Biochemist: The target is an HxlR family transcriptional regulator from Actinomycetes: MDVPDQVSEALTTCRLRDVLDRVGDKWSVLIMALLGDGPRRYSDLRRSIDGISQRMLTLTLRSLERDGLVIRTVTPTTPPRVDYELTPVGHTLSKEVSSLIQWSERHREYIGMSRRSYDAR

The starting nanobody, numbered sequentially along its chain, is: EVQLVESGGGLVQPGGSLTLSCAASGFSFMFYRMAWYRQAPGKKRELVAGVNILGDTNYMDSVKGRFTISRDNAKNSVYLQMNSLRAEDTAVYYCAARGFGGPDYDYWGQGTLVTVSS

Here is the predicted structure of the unmutated complex.
Amino acid sequence: MDVPDQVSEALTTCRLRDVLDRVGDKWSVLIMALLGDGPRRYSDLRRSIDGISQRMLTLTLRSLERDGLVIRTVTPTTPPRVDYELTPVGHTLSKEVSSLIQWSERHREYIGMSRRSYDAR
Amino acid sequence: EVQLVESGGGLVQPGGSLTLSCAASGFSFMFYRMAWYRQAPGKKRELVAGVNILGDTNYMDSVKGRFTISRDNAKNSVYLQMNSLRAEDTAVYYCAARGFGGPDYDYWGQGTLVTVSS
């Protein structure tokens, strides 16, 4: 087995795992939701997300920017103004995440009943 | 079950005030933009007021300065304070919720009737 070539190809095509990591990360989901209506300042995001630390907000925004889902824009005012917004690709992912949340909401009762039946075994 | 339940409609004289309430259940309210729509007999349904996830509001021109939309995420509720009511405000008022990822409204209430008449 030629492991180096297969590992390299798998790493370049392992985009599904990266997407699942974003969908499973509550901070990323909240940030994408808040940016759905347009650009926001860092302070607006921090204020809007209850319980997020400055470190966690910064790390999450960097991750979203690295993935091309968010763009950071610096306006050289005094002090500098920093805005974040979804990229076009970020908007398409946000739509898919919203659909998954709606699916979960629609099937909440069914899943609950299924869990109760399973747990009663 | 997902539900949006409107209340507070009724008969009121011109110049009067009403507060409409919409209680939401069965979905993650904080992730939804909320809106009030209205439909008068024989007319198309029209957007009255909206409030996004951050609490920013928007209004149709004819209600600006008279109506105020607000949301309370702790109570999963959205409100429409209607002041200086006019006969033209007579309609069935609907609460609607739209997810953060798209333009379509995902959930609608059954409506509450507001009648403005002498």

Structural biologist: Every structure and binding effect we discuss is computed, not measured.

Biochemist: The first round puts glutamine in place of the nanobody's Gly101. Is that a stronger or weaker candidate for binding?

Structural biologist: Weaker, the prediction says. Glycine only grazes target Ser94, Lys95 and Ser98, and with glutamine the nanobody cannot be placed reliably. There may be little room for a side chain. The starting design remains the reference, our best so far.

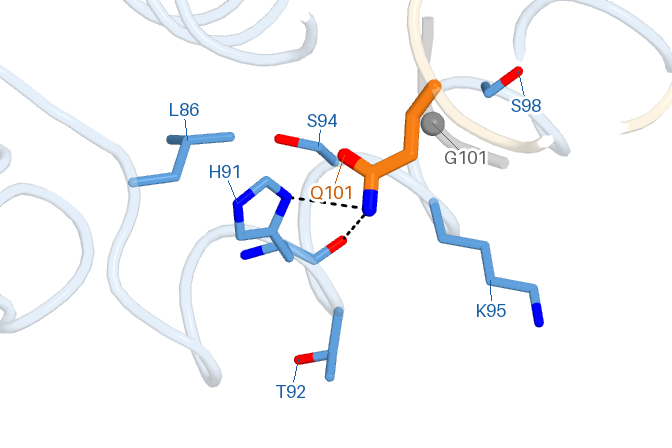
Glutamine in place of Gly101 near target Ser94, Lys95 and Ser98, with the old residue gray, the new orange and the target blue. Each close-up shows one of several predicted models, with close polar atoms joined by dashes; the discussion ignores those that don't recur across predictions.

Biochemist: Should we expect poorer binding with leucine in place of Phe100?

Structural biologist: Yes, weaker binding is expected. The ring rests against target Ala33, Ser94, Val97, Ser98 and Ile101, whereas leucine yields no dependable complex. This largely nonpolar patch may need a broader side chain.

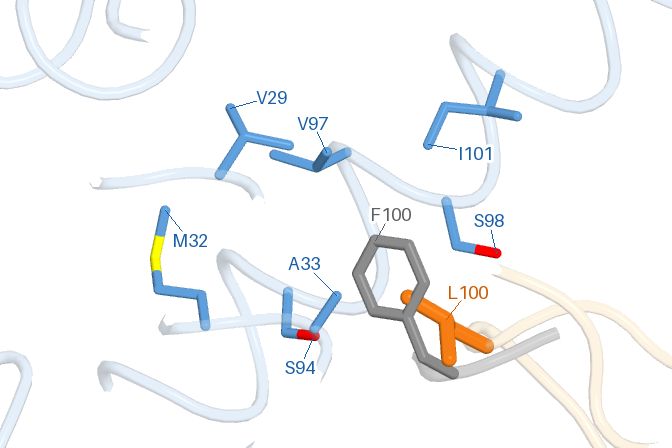
Leucine in place of Phe100, beside target Ala33, Val97 and Ile101.

Biochemist: Is proline in place of Leu54 an upgrade or a downgrade?

Structural biologist: A large predicted upgrade, and the new reference. Both residues meet target Leu34 and Arg40, but binder Met30 now reaches target Leu30. Proline restricts the backbone, so it may hold CDR2 in a shape that seats the nanobody better.

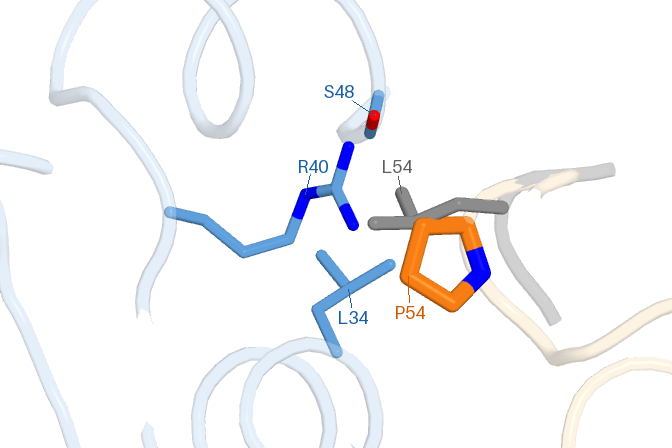
Proline in place of Leu54, beside target Leu34 and Arg40.

Biochemist: Take aspartate in place of Gly26, leucine in place of Gly101 and serine in place of Asp106. Stronger or weaker?

Structural biologist: Much weaker, as modelled. Before, both glycines brush the target and Asp106 hydrogen-bonds to target Gln102; afterwards, no convincing arrangement emerges. Crowding at position 101 is again plausible, but the mutations cannot be separated.

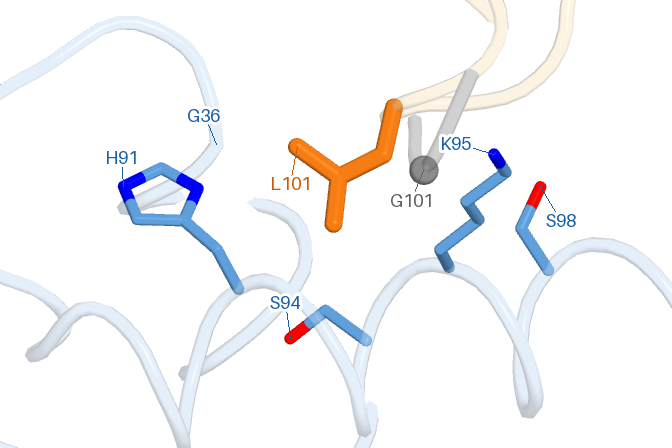
Leucine in place of Gly101, beside target Ser94, Lys95 and Ser98.

Biochemist: Would binding suffer with glutamine in place of Tyr32 and asparagine in place of both Asp106 and Tyr107?

Structural biologist: Yes, it is predicted to weaken. The tyrosines hydrogen-bond to target Glu105, and the aspartate to target Gln102. The amides keep none of these bonds, suggesting that polarity needs suitable reach and geometry.

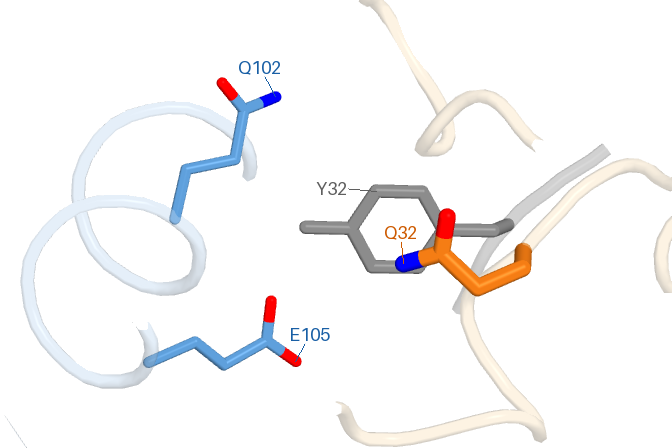
Glutamine in place of Tyr32, beside target Gln102 and Glu105.

Biochemist: Is glutamine in place of Gly102 a step up or down?

Structural biologist: A predicted step up, and it joins the reference. Glycine has no lasting contact, while glutamine lies against target Ser98 and hydrogen-bonds to the target's Ser98, Ser99 and Lys95 backbone. An amide both donates and accepts hydrogen bonds, which seems to suit this polar stretch of helix.

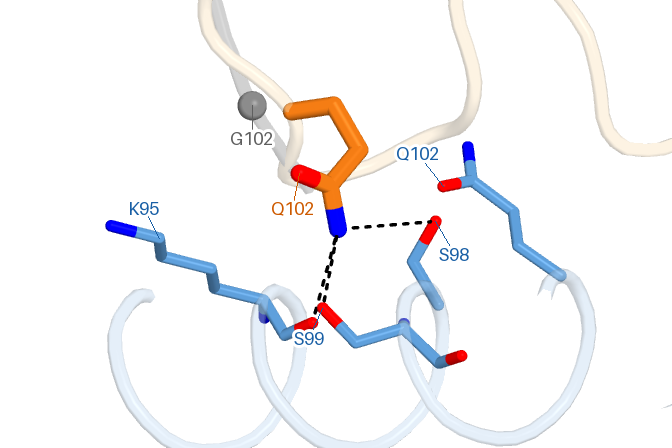
Glutamine in place of Gly102, beside target Lys95, Ser98 and Ser99.

Biochemist: Does isoleucine in place of that new Gln102 make a stronger or weaker candidate?

Structural biologist: Weaker, by prediction. Isoleucine still touches target Ser98, but the hydrogen bonds disappear, and binder Phe100 loses target Val29. Glutamine's polar tip probably matters more than its bulk.

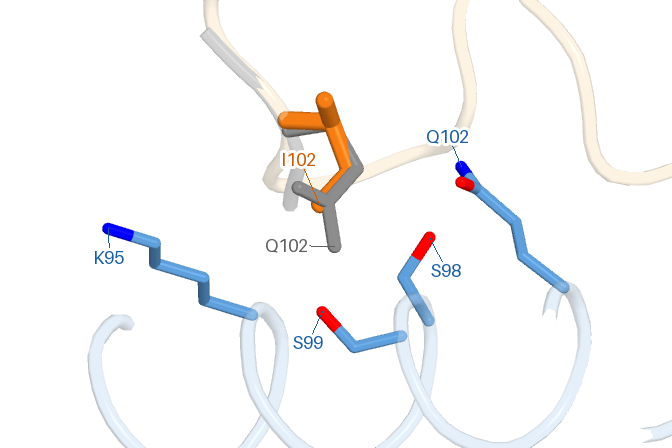
Isoleucine in place of binder Gln102, beside target Ser98 and Ser99.

Biochemist: Would you anticipate worse binding with tyrosine in place of Gly99?

Structural biologist: Yes, that is the prediction. Glycine hardly reaches the target, while tyrosine presses against its Ser98, Ile101 and Gln102. However, binder Phe27, Ser28 and Tyr32 each lose a contact with target Glu105, so the large ring may displace CDR1.

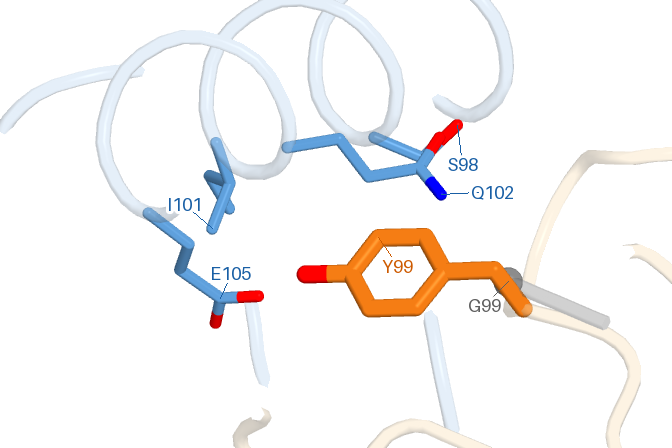
Tyrosine in place of Gly99, beside target Ser98, Ile101, Gln102 and Glu105.

Biochemist: Now lysine in place of Asn52, histidine in place of Phe100 and isoleucine in place of binder Gln102: upgrade or downgrade?

Structural biologist: A steep predicted downgrade, with no trustworthy placement. The mutations replace a hydrogen-bond partner of target Asp37, the nonpolar ring and the amide facing the target serines. Isoleucine is unfavorable alone, but each mutation's share here is unknown.

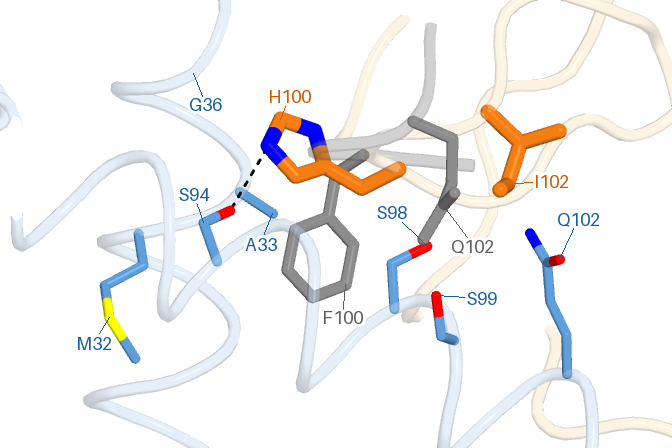
Histidine in place of Phe100 and isoleucine in place of binder Gln102, beside target Ala33, Ser94 and Ser98.

Biochemist: Is the candidate stronger or weaker with serine in place of Phe100?

Structural biologist: Far weaker, as computed. Of phenylalanine's broad contacts, only that with target Ala33 survives, and the backbone hydrogen bond to target Ser98 goes too. Serine appears too small to span the patch, and new packing between binder Gln102 and target Gln102 does not compensate.

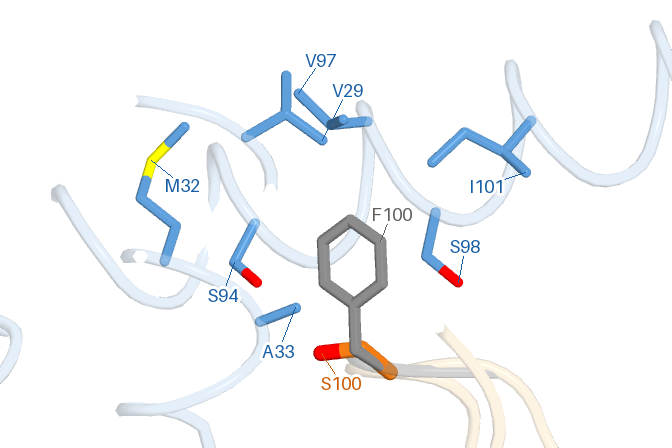
Serine in place of Phe100, beside target Val29, Ala33 and Ile101.

Biochemist: Should binding fall with asparagine in place of Ser28, glutamate in place of Asn52 and serine in place of Asp106?

Structural biologist: Yes, a fall is expected. Positions 28 and 106 keep hydrogen bonds to target Glu105 and Gln102, respectively. Position 52 trades its bond to target Asp37 for two neighboring negative charges. Repulsion is a likely cause, though this round does not isolate it.

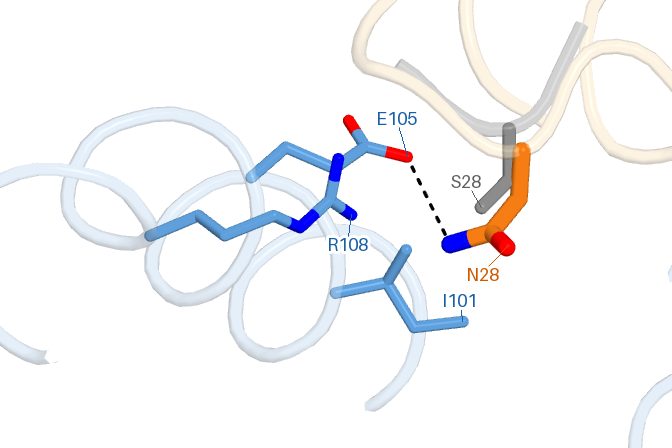
Asparagine in place of Ser28, beside target Glu105 and Arg108.

Biochemist: Is asparagine in place of Phe100 an upgrade or a downgrade?

Structural biologist: A large modelled downgrade. Asparagine keeps the backbone bond to target Ser98 and adds a hydrogen bond to target Ser94, but the ring's packing vanishes, as does that of binder Gln102 against target Ser98. The polar bond seems a poor trade for buried nonpolar surface.

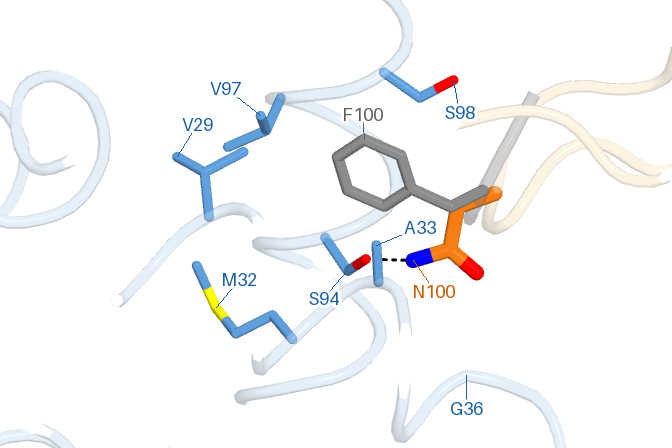
Asparagine in place of Phe100, beside target Ala33, Ser94 and Ser98.

Biochemist: And histidine in place of Gly26, stronger or weaker?

Structural biologist: Neither; the predictions are about equal, so glycine stays. Glancing contacts with target Glu105 and Arg108 give way to a backbone hydrogen bond to that arginine. The contacts do not explain why this brings no gain.

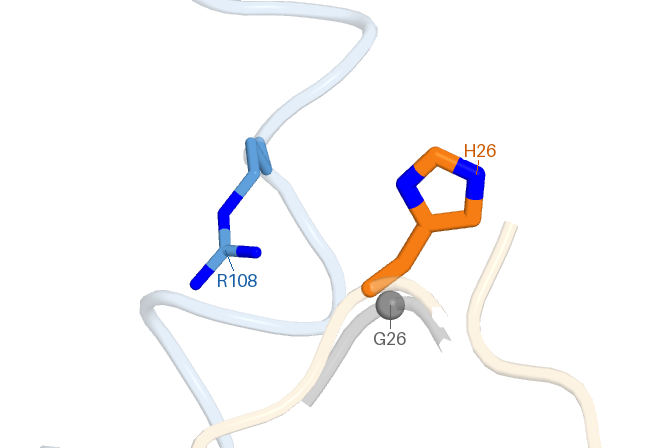
Histidine in place of Gly26, beside target Arg108.

Biochemist: Would restoring leucine in place of Pro54 weaken binding?

Structural biologist: Yes, much weaker binding is expected. Leucine keeps target Arg40 but loses target Leu34. Binder Met30 also leaves target Leu30, and binder Phe31 and Phe100 leave target Val29, supporting the idea that proline positions the wider interface.

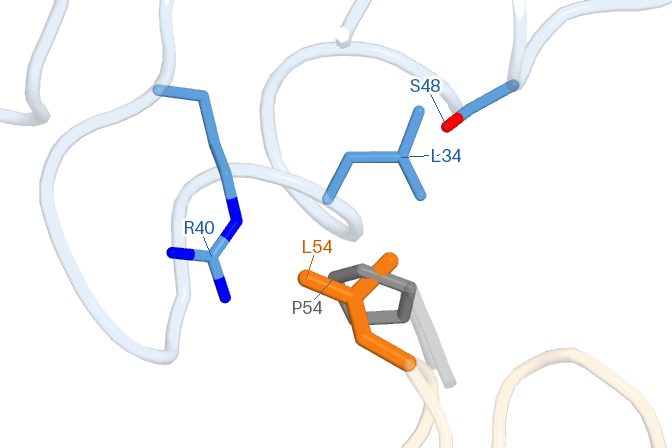
Leucine in place of Pro54, beside target Leu34 and Arg40.

Biochemist: Is lysine in place of Arg33 a move up or down?

Structural biologist: A predicted sideways move, and arginine is kept. Either forms a salt bridge with target Asp37, so positive charge seems to be what counts. Binder Phe100 loses target Val29 without evident cost.

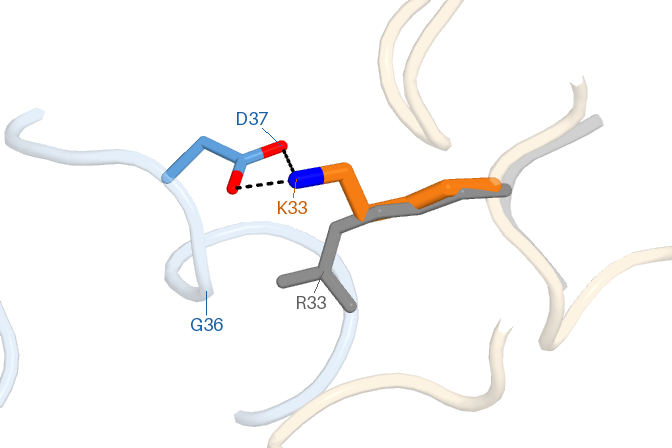
Lysine in place of Arg33, beside target Gly36 and Asp37.

Biochemist: Consider arginine in place of Met30, with leucine in place of both Phe31 and Gly99. Stronger or weaker?

Structural biologist: Stronger, as predicted, and all three enter the reference. Arg30 keeps methionine's contact with target Leu30 and hydrogen-bonds to the backbone of target Ser48. Leu31 only skims the target, where phenylalanine covers its Val29, Leu30 and Ala33. Leu99 fills space against target Ser98, Ile101 and Gln102, as tyrosine does, yet binder Ser28 and Tyr32 retain their hold on target Glu105.

Among other shifts, binder Gly26 gains a backbone bond to target Arg108, while binder Phe27 and Phe100 lose target Glu105 and Val97, respectively. No single mutation can take the credit.

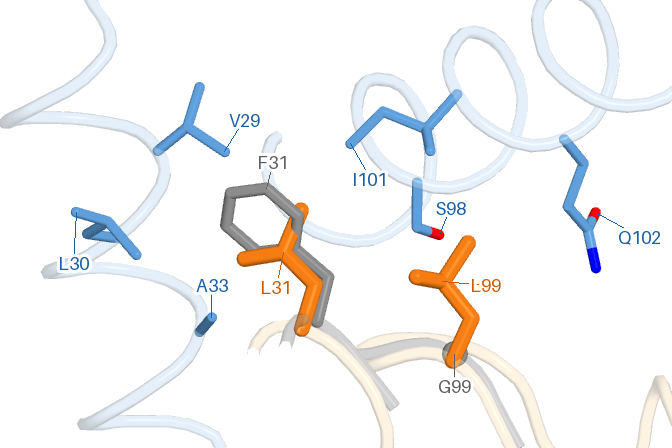
Leucine in place of both Phe31 and Gly99, beside target Leu30, Ala33, Ser98 and Ile101.

Biochemist: On this reference, would you expect poorer binding with asparagine in place of Phe100?

Structural biologist: Yes, far poorer binding is predicted. Asparagine touches target Ala33 and bonds to target Ser94 and Ser98, but loses target Val29 and Ile101, while binder Gln102 sheds hydrogen bonds. Binder Leu31 settles onto target Val29 and Leu30, apparently without making up for the ring.

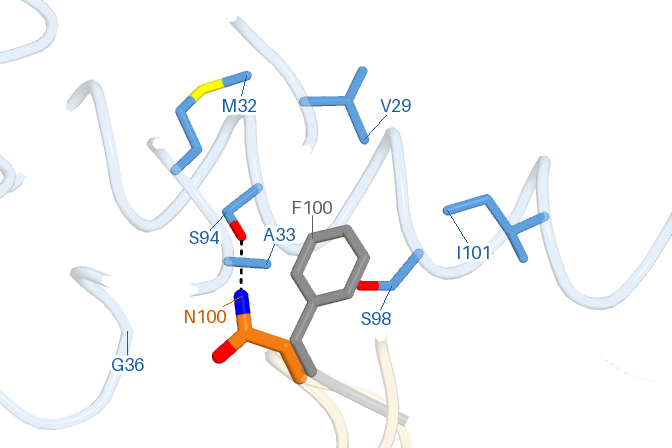
Asparagine in place of Phe100, beside target Val29, Ala33, Ser94 and Ile101.

Biochemist: Which design comes out best?

Structural biologist: The one carrying Arg30, Leu31, Pro54, Leu99 and Gln102, predicted to bind far better than the start, with a confidently modelled interface: EVQLVESGGGLVQPGGSLTLSCAASGFSFRLYRMAWYRQAPGKKRELVAGVNIPGDTNYMDSVKGRFTISRDNAKNSVYLQMNSLRAEDTAVYYCAARLFGQPDYDYWGQGTLVTVSS

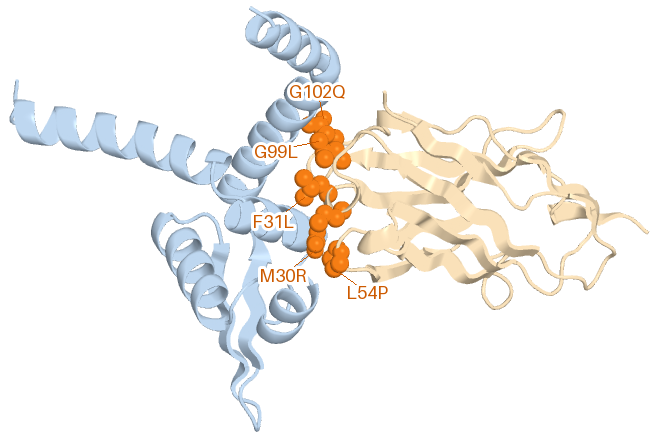
The final complex, with the target pale blue, the nanobody pale orange and the side chains that differ from the start as orange spheres.

Biochemist: So what does this target want from a binder?

Structural biologist: The predictions favor phenylalanine at binder position 100 against the nonpolar helical patch, proline at 54 beside target Leu34, and glutamine at 102 facing target Ser98 and Ser99. Binder Arg30, Leu31 and Leu99 are favored as a set.

Around these, the preferred designs keep polar partners: binder Ser28, Tyr32 and Tyr107 for target Glu105, binder Asp106 for target Gln102, binder Asp56 for target Arg40, and binder Asn52 plus a positive residue at 33 for target Asp37.

The predictions discourage a smaller or polar residue at binder position 100, leucine at 54, tyrosine at 99, isoleucine at 102, bulk at 101 and, less certainly, negative charge at 52.